Engineer: A phenylalanine near the target's C terminus stands out, ringed by side chains from several helices of our minibinder. The target is a regulatory TetR family protein from Reinekea marinisedimentorum.

Target sequence: MYRNSTDKRVIHSAEALYNAVLELMDEKEFDKIGIKEVCEKAGIGRATFYRNFDYVDDILRFATNQHFEQLHEATCNMAPDIDTSAEIKIFFDFWVARGDLLNALYKAHRWQIFGEMFFAASQIKMQEKLERFGLNEVQYVYFHNSIQLSISTTLHTWLERNRKESSDDLVKLFELPFEMFAKMKS

Starting binder: MEFLLNVAKKHYNEEAVEAFKNYFDTVEKLIKGEASLEEVKEAYKKLREEVKKDAKERGNDQLNSDFRMIMIIVYRYMWFMLAKKLSQ

Analyst: That is the target's Phe178. The structures here are computed, and so is every binding outcome drawn from their interfaces; nothing is measured. Each mutant carries swaps in the binder and is compared with the reference, the best design so far.

Engineer: What happens with Leu37 to Thr and Trp79 to Gln?

Analyst: The mutant ranks lower. Leu37, in helix 3, rests on target Phe178, which Thr only grazes. Trp79, in helix 4, covers target Leu173, Leu176 and Pro177 and hydrogen-bonds to the Leu173 backbone; Gln makes only glancing contact. Both swaps give up hydrophobic surface, a likely cost.

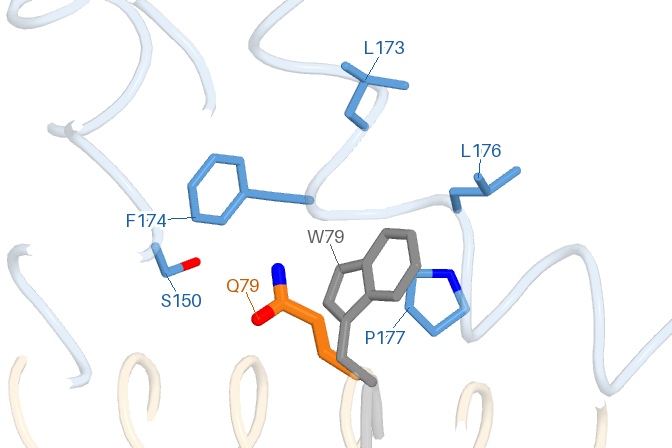
Trp79 to Gln near target Leu173, Leu176 and Pro177, with the old side chain gray, the new one orange and target residues blue. The close-ups each come from a single predicted structure, whose polar contacts are dashed; the discussion ignores those that don't recur across predictions.

Engineer: And Tyr23 to Asn, Asp66 to Glu, Met78 to Leu and Leu86 to Phe?

Analyst: That ranks far lower, with no reliable binding mode. In the reference, Asp66 pairs with target Arg132 and Met78 lies against target Pro177, Phe178 and Phe181, while the other two are peripheral. Even conservative swaps alter reach and shape, but the cause is unresolved.

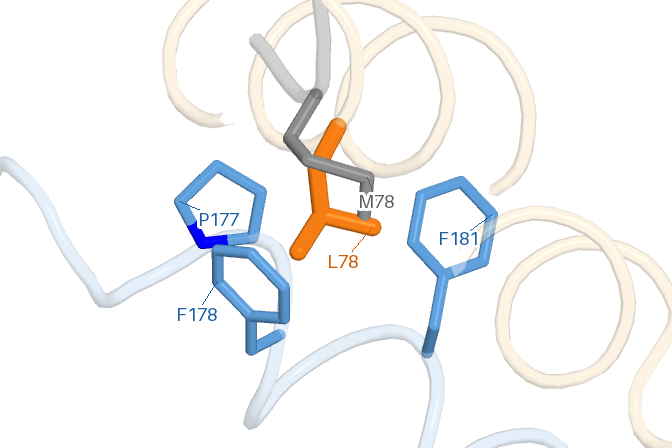
Met78 to Leu, overlaid on the reference pose, beside target Pro177, Phe178 and Phe181.

Engineer: What about Gln62 to Asn with Arg68 to Ala?

Analyst: The pair is expected to reduce affinity. Arg68, in helix 4, forms a salt bridge with target Glu87, hydrogen-bonds to the target's Pro80 backbone and touches its Ile82 and Thr84. Ala merely touches Glu87. Position 62 leaves target Arg132 for a hydrogen bond to Glu128, and the binder shifts, perhaps for want of the arginine's anchoring.

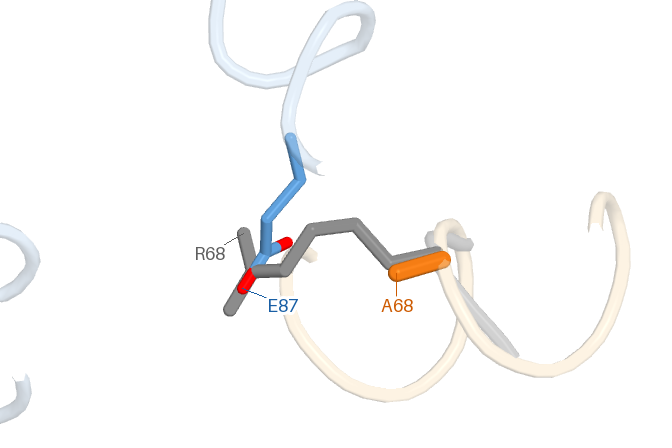
Arg68 to Ala at target Glu87, with the old binder overlaid on the new pose.

Engineer: Take Ala35 to Gly, Lys52 to Arg, Arg68 to Met and Val74 to Ser.

Analyst: This mutant falls far lower in rank, and its placement is uncertain. Met cannot reproduce Arg68's salt bridge, whereas Arg52 retains the charge that Lys52 offers target Asp81. Ala35 and Val74 hardly reach the target, though replacing them could unsettle the binder's fold.

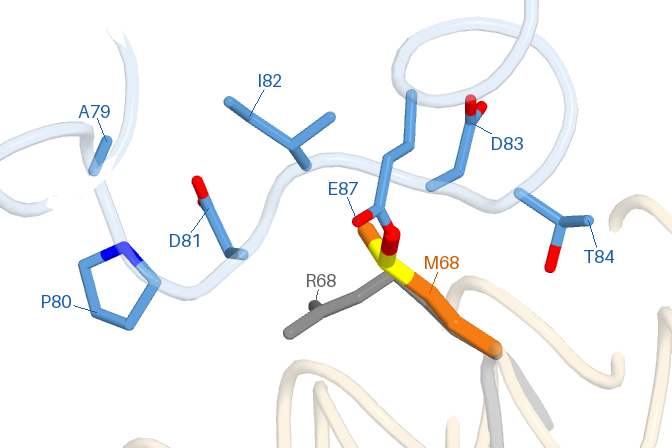
Arg68 to Met beside the target stretch from Ala79 to Thr84, and Glu87.

Engineer: Suppose Leu30 to Phe, Asp61 to Leu, Ile73 to Phe and Met78 to Phe?

Analyst: Affinity is expected to drop sharply, and no trustworthy pose emerges. Leu30 and Met78 already meet target Phe178 and Phe181, Ile73 meets target Phe133 and Phe143, and Asp61 touches target Pro80. Added rings may crowd these occupied surfaces.

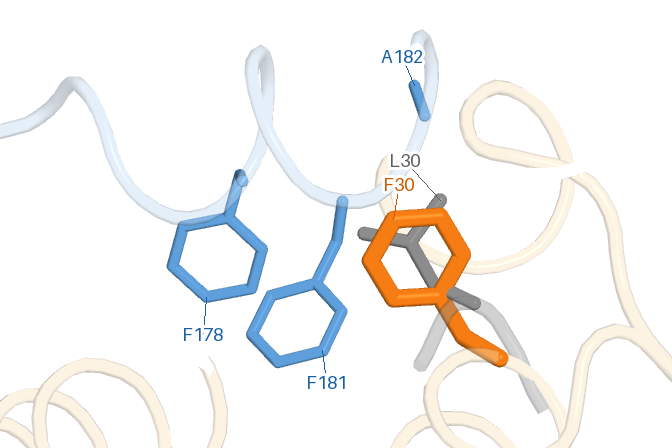
Leu30 to Phe near target Phe178, Phe181 and Ala182.

Engineer: How about Ile31 to Met, Glu34 to Ile, Arg68 to Ile and Ile72 to Phe?

Analyst: It ranks far lower. Met31 still touches target Phe181, and loop position 34 stays off the interface. Phe72 extends from target Ile147 to Ile88, Ile151 and Phe174, but Ile68 loses the salt bridge and backbone bond, and binder Arg76 loses its bond to target Ser146. The extra packing apparently cannot compensate.

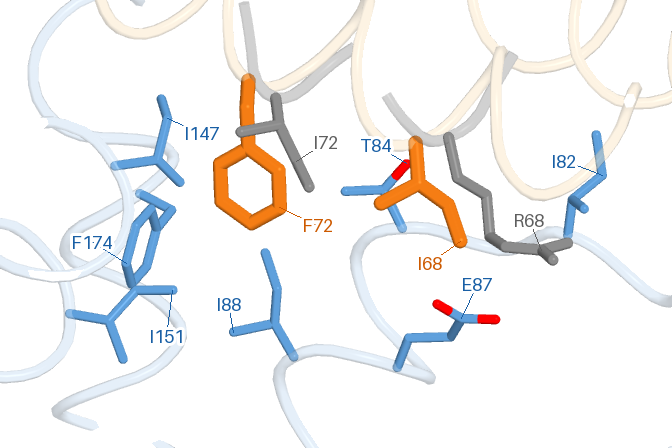
Arg68 to Ile and Ile72 to Phe among target Glu87, Ile88, Ile147, Ile151 and Phe174.

Engineer: What do Leu30 to Met and Ile70 to Ala do?

Analyst: They are expected to reduce affinity greatly. Met30, in helix 2, keeps target Phe178 and Phe181 but loses Ala182, and binder Val27 slips off Phe178. Ala70 scarcely reaches target Phe133, where Ile70 sits. Looser packing at either patch could be responsible.

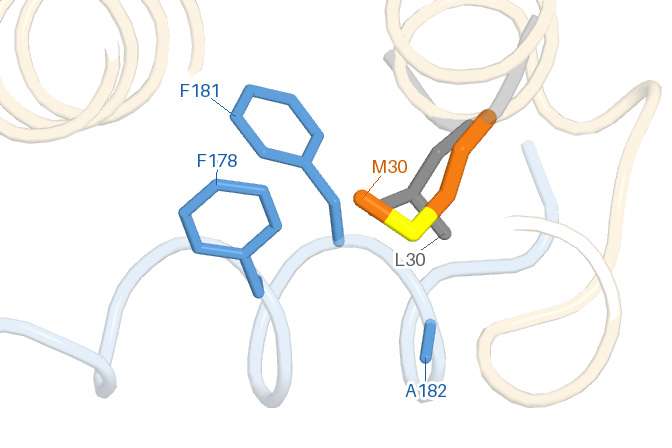
Leu30 to Met beside target Phe178, Phe181 and Ala182.

Engineer: And Phe3 to Trp with Gln62 to Glu?

Analyst: This mutant ranks higher and becomes the reference. In helix 1, the larger Trp3 keeps target Phe133 and adds Leu135. Glu62 still touches target Arg132 and gains a salt bridge to Lys129, despite the like charge of target Glu128 nearby. Broader coverage and charge pairing may both contribute.

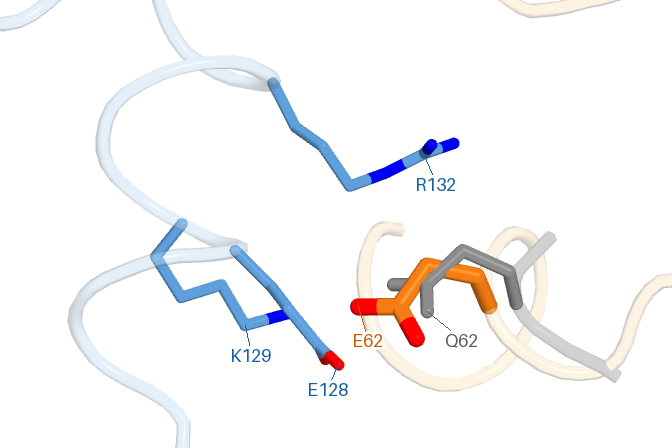
Gln62 to Glu among target Glu128, Lys129 and Arg132.

Engineer: From there, Trp3 to Phe, His11 to Asn, Asn64 to Leu and Arg76 to Gln?

Analyst: The ranking is essentially unchanged, so the reference stays. Phe3, Asn11 and Leu64 keep their predecessors' target partners. Gln76 trades arginine's bond to target Ser146 for bonds to that residue's backbone and to Ser150. Another polar side chain seems workable there, although opposing effects could be cancelling.

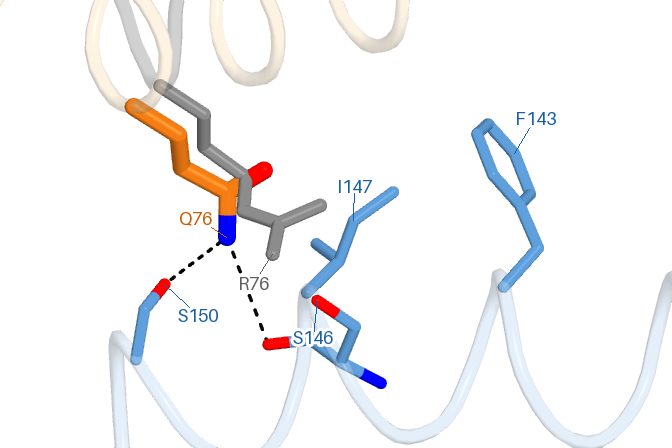
Arg76 to Gln near target Ser146, Ile147 and Ser150.

Engineer: What of Asn64 to Ala, Ile73 to Tyr, Arg76 to Val and Trp79 to Met?

Analyst: A large reduction in affinity is expected. Val76 cannot hydrogen-bond to target Ser146, Met79 retains only target Pro177, and Ala64 loses target Asp81. Tyr73 keeps its aromatic partners, but binder Arg68 loses packing too. Helix 4 probably holds on less well along its length.

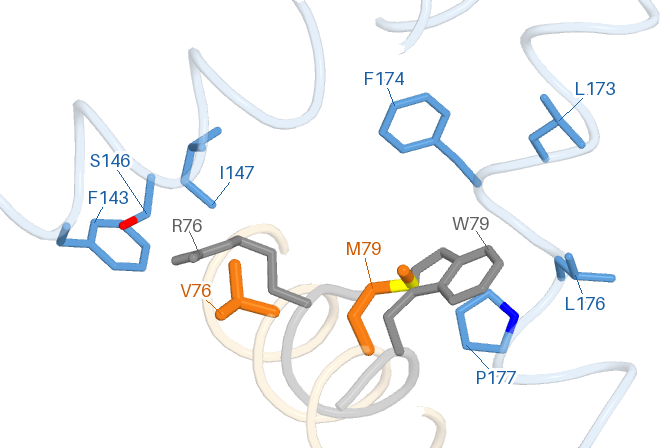
Trp79 to Met and Arg76 to Val near target Ser146, Ile147, Leu173 and Pro177.

Engineer: Consider His11 to Asn, Tyr44 to Arg, Asn64 to Leu and Tyr75 to Ser.

Analyst: These are expected to enhance affinity, and all four enter the reference. Position 44, in helix 3, exchanges a hydrogen bond to target Asp83 for a salt bridge to Glu175. Ser75 gives up tyrosine's packing on target Ile88, Glu175 and Phe178 but bonds to the Phe174 backbone, possibly leaving room for Arg44. Asn11 still holds target Arg132, and Leu64 target Pro80 and Asp81. Those two swaps also appear in the mutant that ties, which points toward positions 44 and 75 without isolating them.

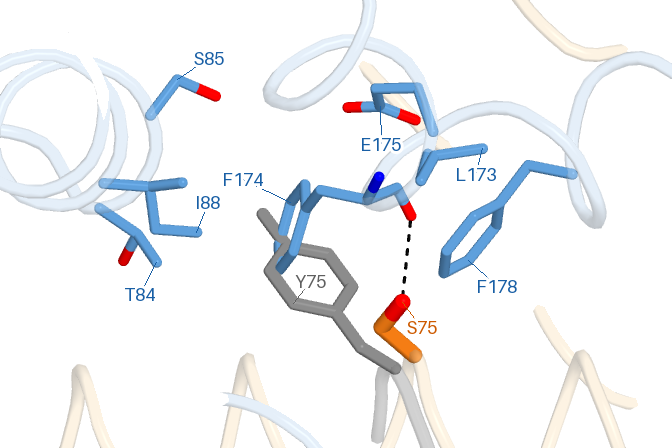
Tyr75 to Ser near target Ile88, Phe174, Glu175 and Phe178.

Engineer: Then Ile72 to His, Ser75 to Lys, Arg76 to Tyr and Trp79 to Gln?

Analyst: The mutant ranks lower. His72 bonds to target Glu87 and Lys75 pairs with target Glu175, but the bonds to the target's Phe174 backbone and Ser146 disappear. Gln79 swaps tryptophan's broad contact for a bond to target Ser150, and binder Arg68 loses packing. The new polar links seem not to repay those losses.

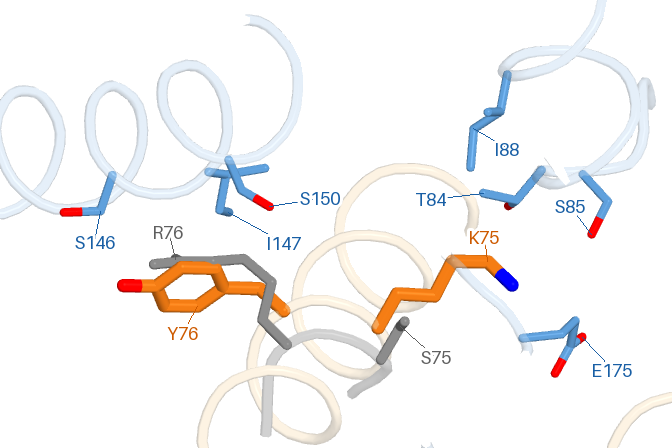
Ser75 to Lys and Arg76 to Tyr near target Ile88, Ser146, Ser150 and Glu175.

Engineer: What about Tyr23 to Arg and Leu82 to Met?

Analyst: That ranks far lower, without a dependable pose. Binder Leu82 fits against target Pro177, Met180 and Phe181, while Tyr23 only brushes target Phe178. The contacts do not explain so large a fall; Tyr23 might support the binder's own core.

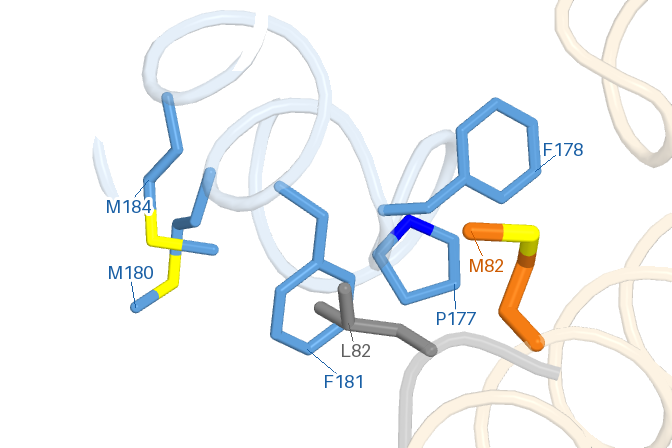
Leu82 to Met beside target Pro177, Met180 and Phe181.

Engineer: And Val27 to Pro, Val40 to Ala, Asp66 to Gln and Ile70 to Val?

Analyst: These are expected to reduce affinity steeply, and the complex cannot be modelled with confidence. Proline may disrupt helix 2. Gln66 lacks the charge that pairs with target Lys129 and Arg132, and the other swaps shorten side chains facing target Phe178 and Phe133.

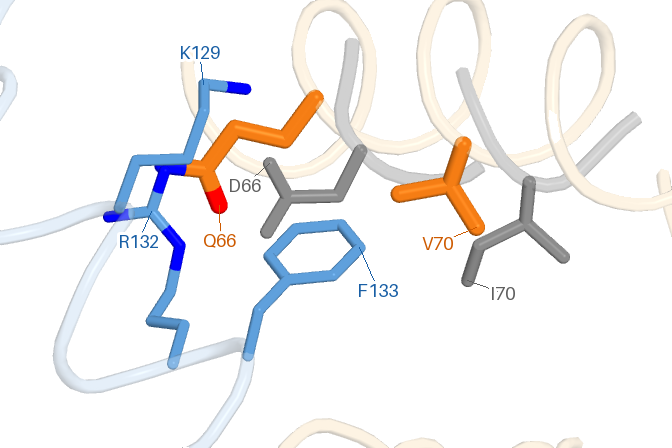
Asp66 to Gln and Ile70 to Val, overlaid on the reference pose, near target Lys129, Arg132 and Phe133.

Engineer: How do Ile73 to Val and Met78 to Val fare?

Analyst: They rank lower. Val73 keeps target Phe143 and adds Ile147, and Val78 keeps methionine's partners, so local contacts offer little explanation. Farther away, binder Arg48 abandons target Asp81 and Asp83 for Glu87, suggesting that the smaller side chains seat the binder differently.

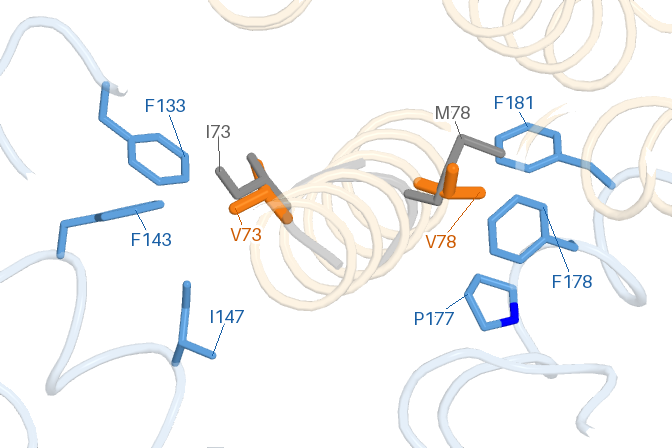
Met78 to Val and Ile73 to Val near target Phe143, Ile147, Pro177, Phe178 and Phe181.

Engineer: Suppose Glu62 to Val, Arg68 to Tyr, Arg76 to Met and Met78 to Arg?

Analyst: It ranks far lower, and where it would sit is unclear. The swaps remove the groups that bond to target Arg132, Glu87 and Ser146, and put a charge at a position facing target Phe178 and Phe181. Any of these could be costly.

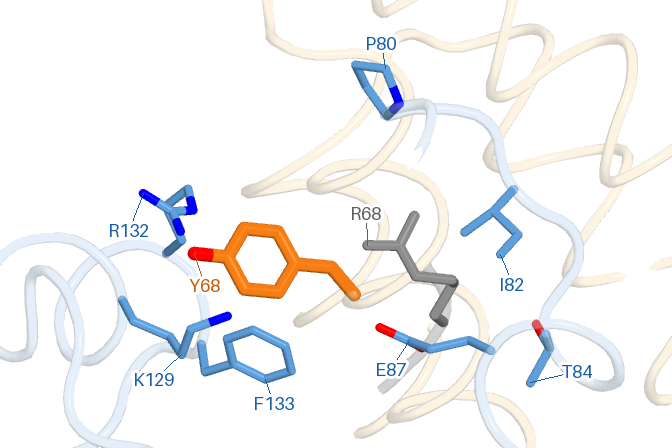
Arg68 to Tyr, overlaid on the reference pose, near target Pro80, Ile82, Thr84 and Glu87.

Engineer: What about Leu64 to Phe, Ile70 to Thr, Ile72 to Met and Leu82 to Val?

Analyst: Expected affinity is greatly reduced, with no convincing pose. Thr70 brings a hydroxyl to the position facing target Phe133, and Val82 has less reach toward target Met180 and Phe181. Phe64 adds bulk by target Pro80, while Ile72 has little contact to lose. No single swap can be blamed.

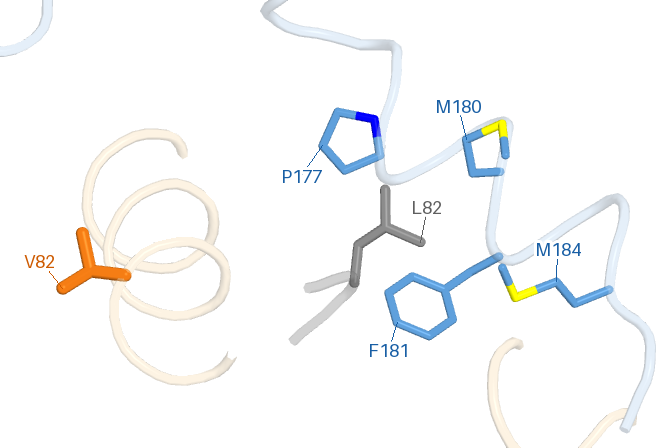
Leu82 to Val, overlaid on the reference pose, beside target Pro177, Met180 and Phe181.

Engineer: And Arg48 to Glu, Glu62 to Met, Arg68 to Lys and Arg76 to His?

Analyst: The mutant ranks far lower. Lys68 preserves the salt bridge to target Glu87, and His76 bonds to target Ser150 instead of Ser146. But Glu48 loses target Asp81 and Asp83, binder Lys52 also leaves Asp81, and Met62 cannot form a salt bridge with target Arg132. Reversing a charge beside that acidic loop is a plausible cause.

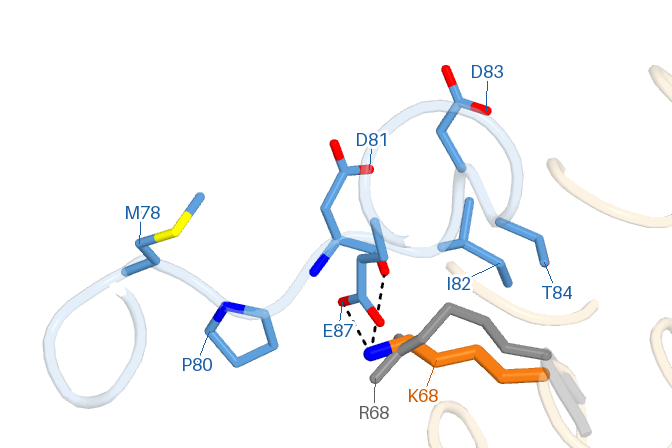
Arg68 to Lys beside target Pro80, Asp81, Thr84 and Glu87.

Engineer: Which design comes out best overall?

Analyst: The one carrying Phe3 to Trp, His11 to Asn, Tyr44 to Arg, Gln62 to Glu, Asn64 to Leu and Tyr75 to Ser. It ranks far higher than the start, with a confidently predicted interface.

Final binder: MEWLLNVAKKNYNEEAVEAFKNYFDTVEKLIKGEASLEEVKEARKKLREEVKKDAKERGNDELLSDFRMIMIIVSRYMWFMLAKKLSQ

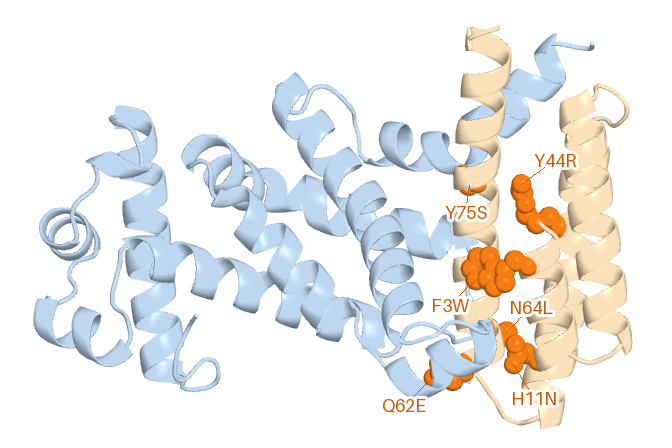
The final complex, with the target pale blue, the binder pale orange and side chains that differ from the start as orange spheres.

Engineer: So what does this target want from a binder?

Analyst: The predictions favor hydrophobic cover for two patches. Binder Leu30, Leu37, Met78, Trp79 and Leu82 cover the region from target Leu173 to Phe181, while an aromatic at position 3, Ile70 and Ile73 cover target Phe133 and Phe143.

Around these they favor matched charges: binder Arg48, Lys52 and Arg68 toward target Asp81, Asp83 and Glu87, binder Arg44 toward target Glu175, and binder Glu62 and Asp66 toward target Lys129 and Arg132. A small Ser75 suits the target's Phe174 backbone, and Arg or Gln at 76 suits its Ser146.

Since the swaps come in groups, the cautions are inferences: avoid shrinking or crowding the hydrophobic contacts, replacing Arg68 or Trp79, and bringing negative charge to the target's acidic loop.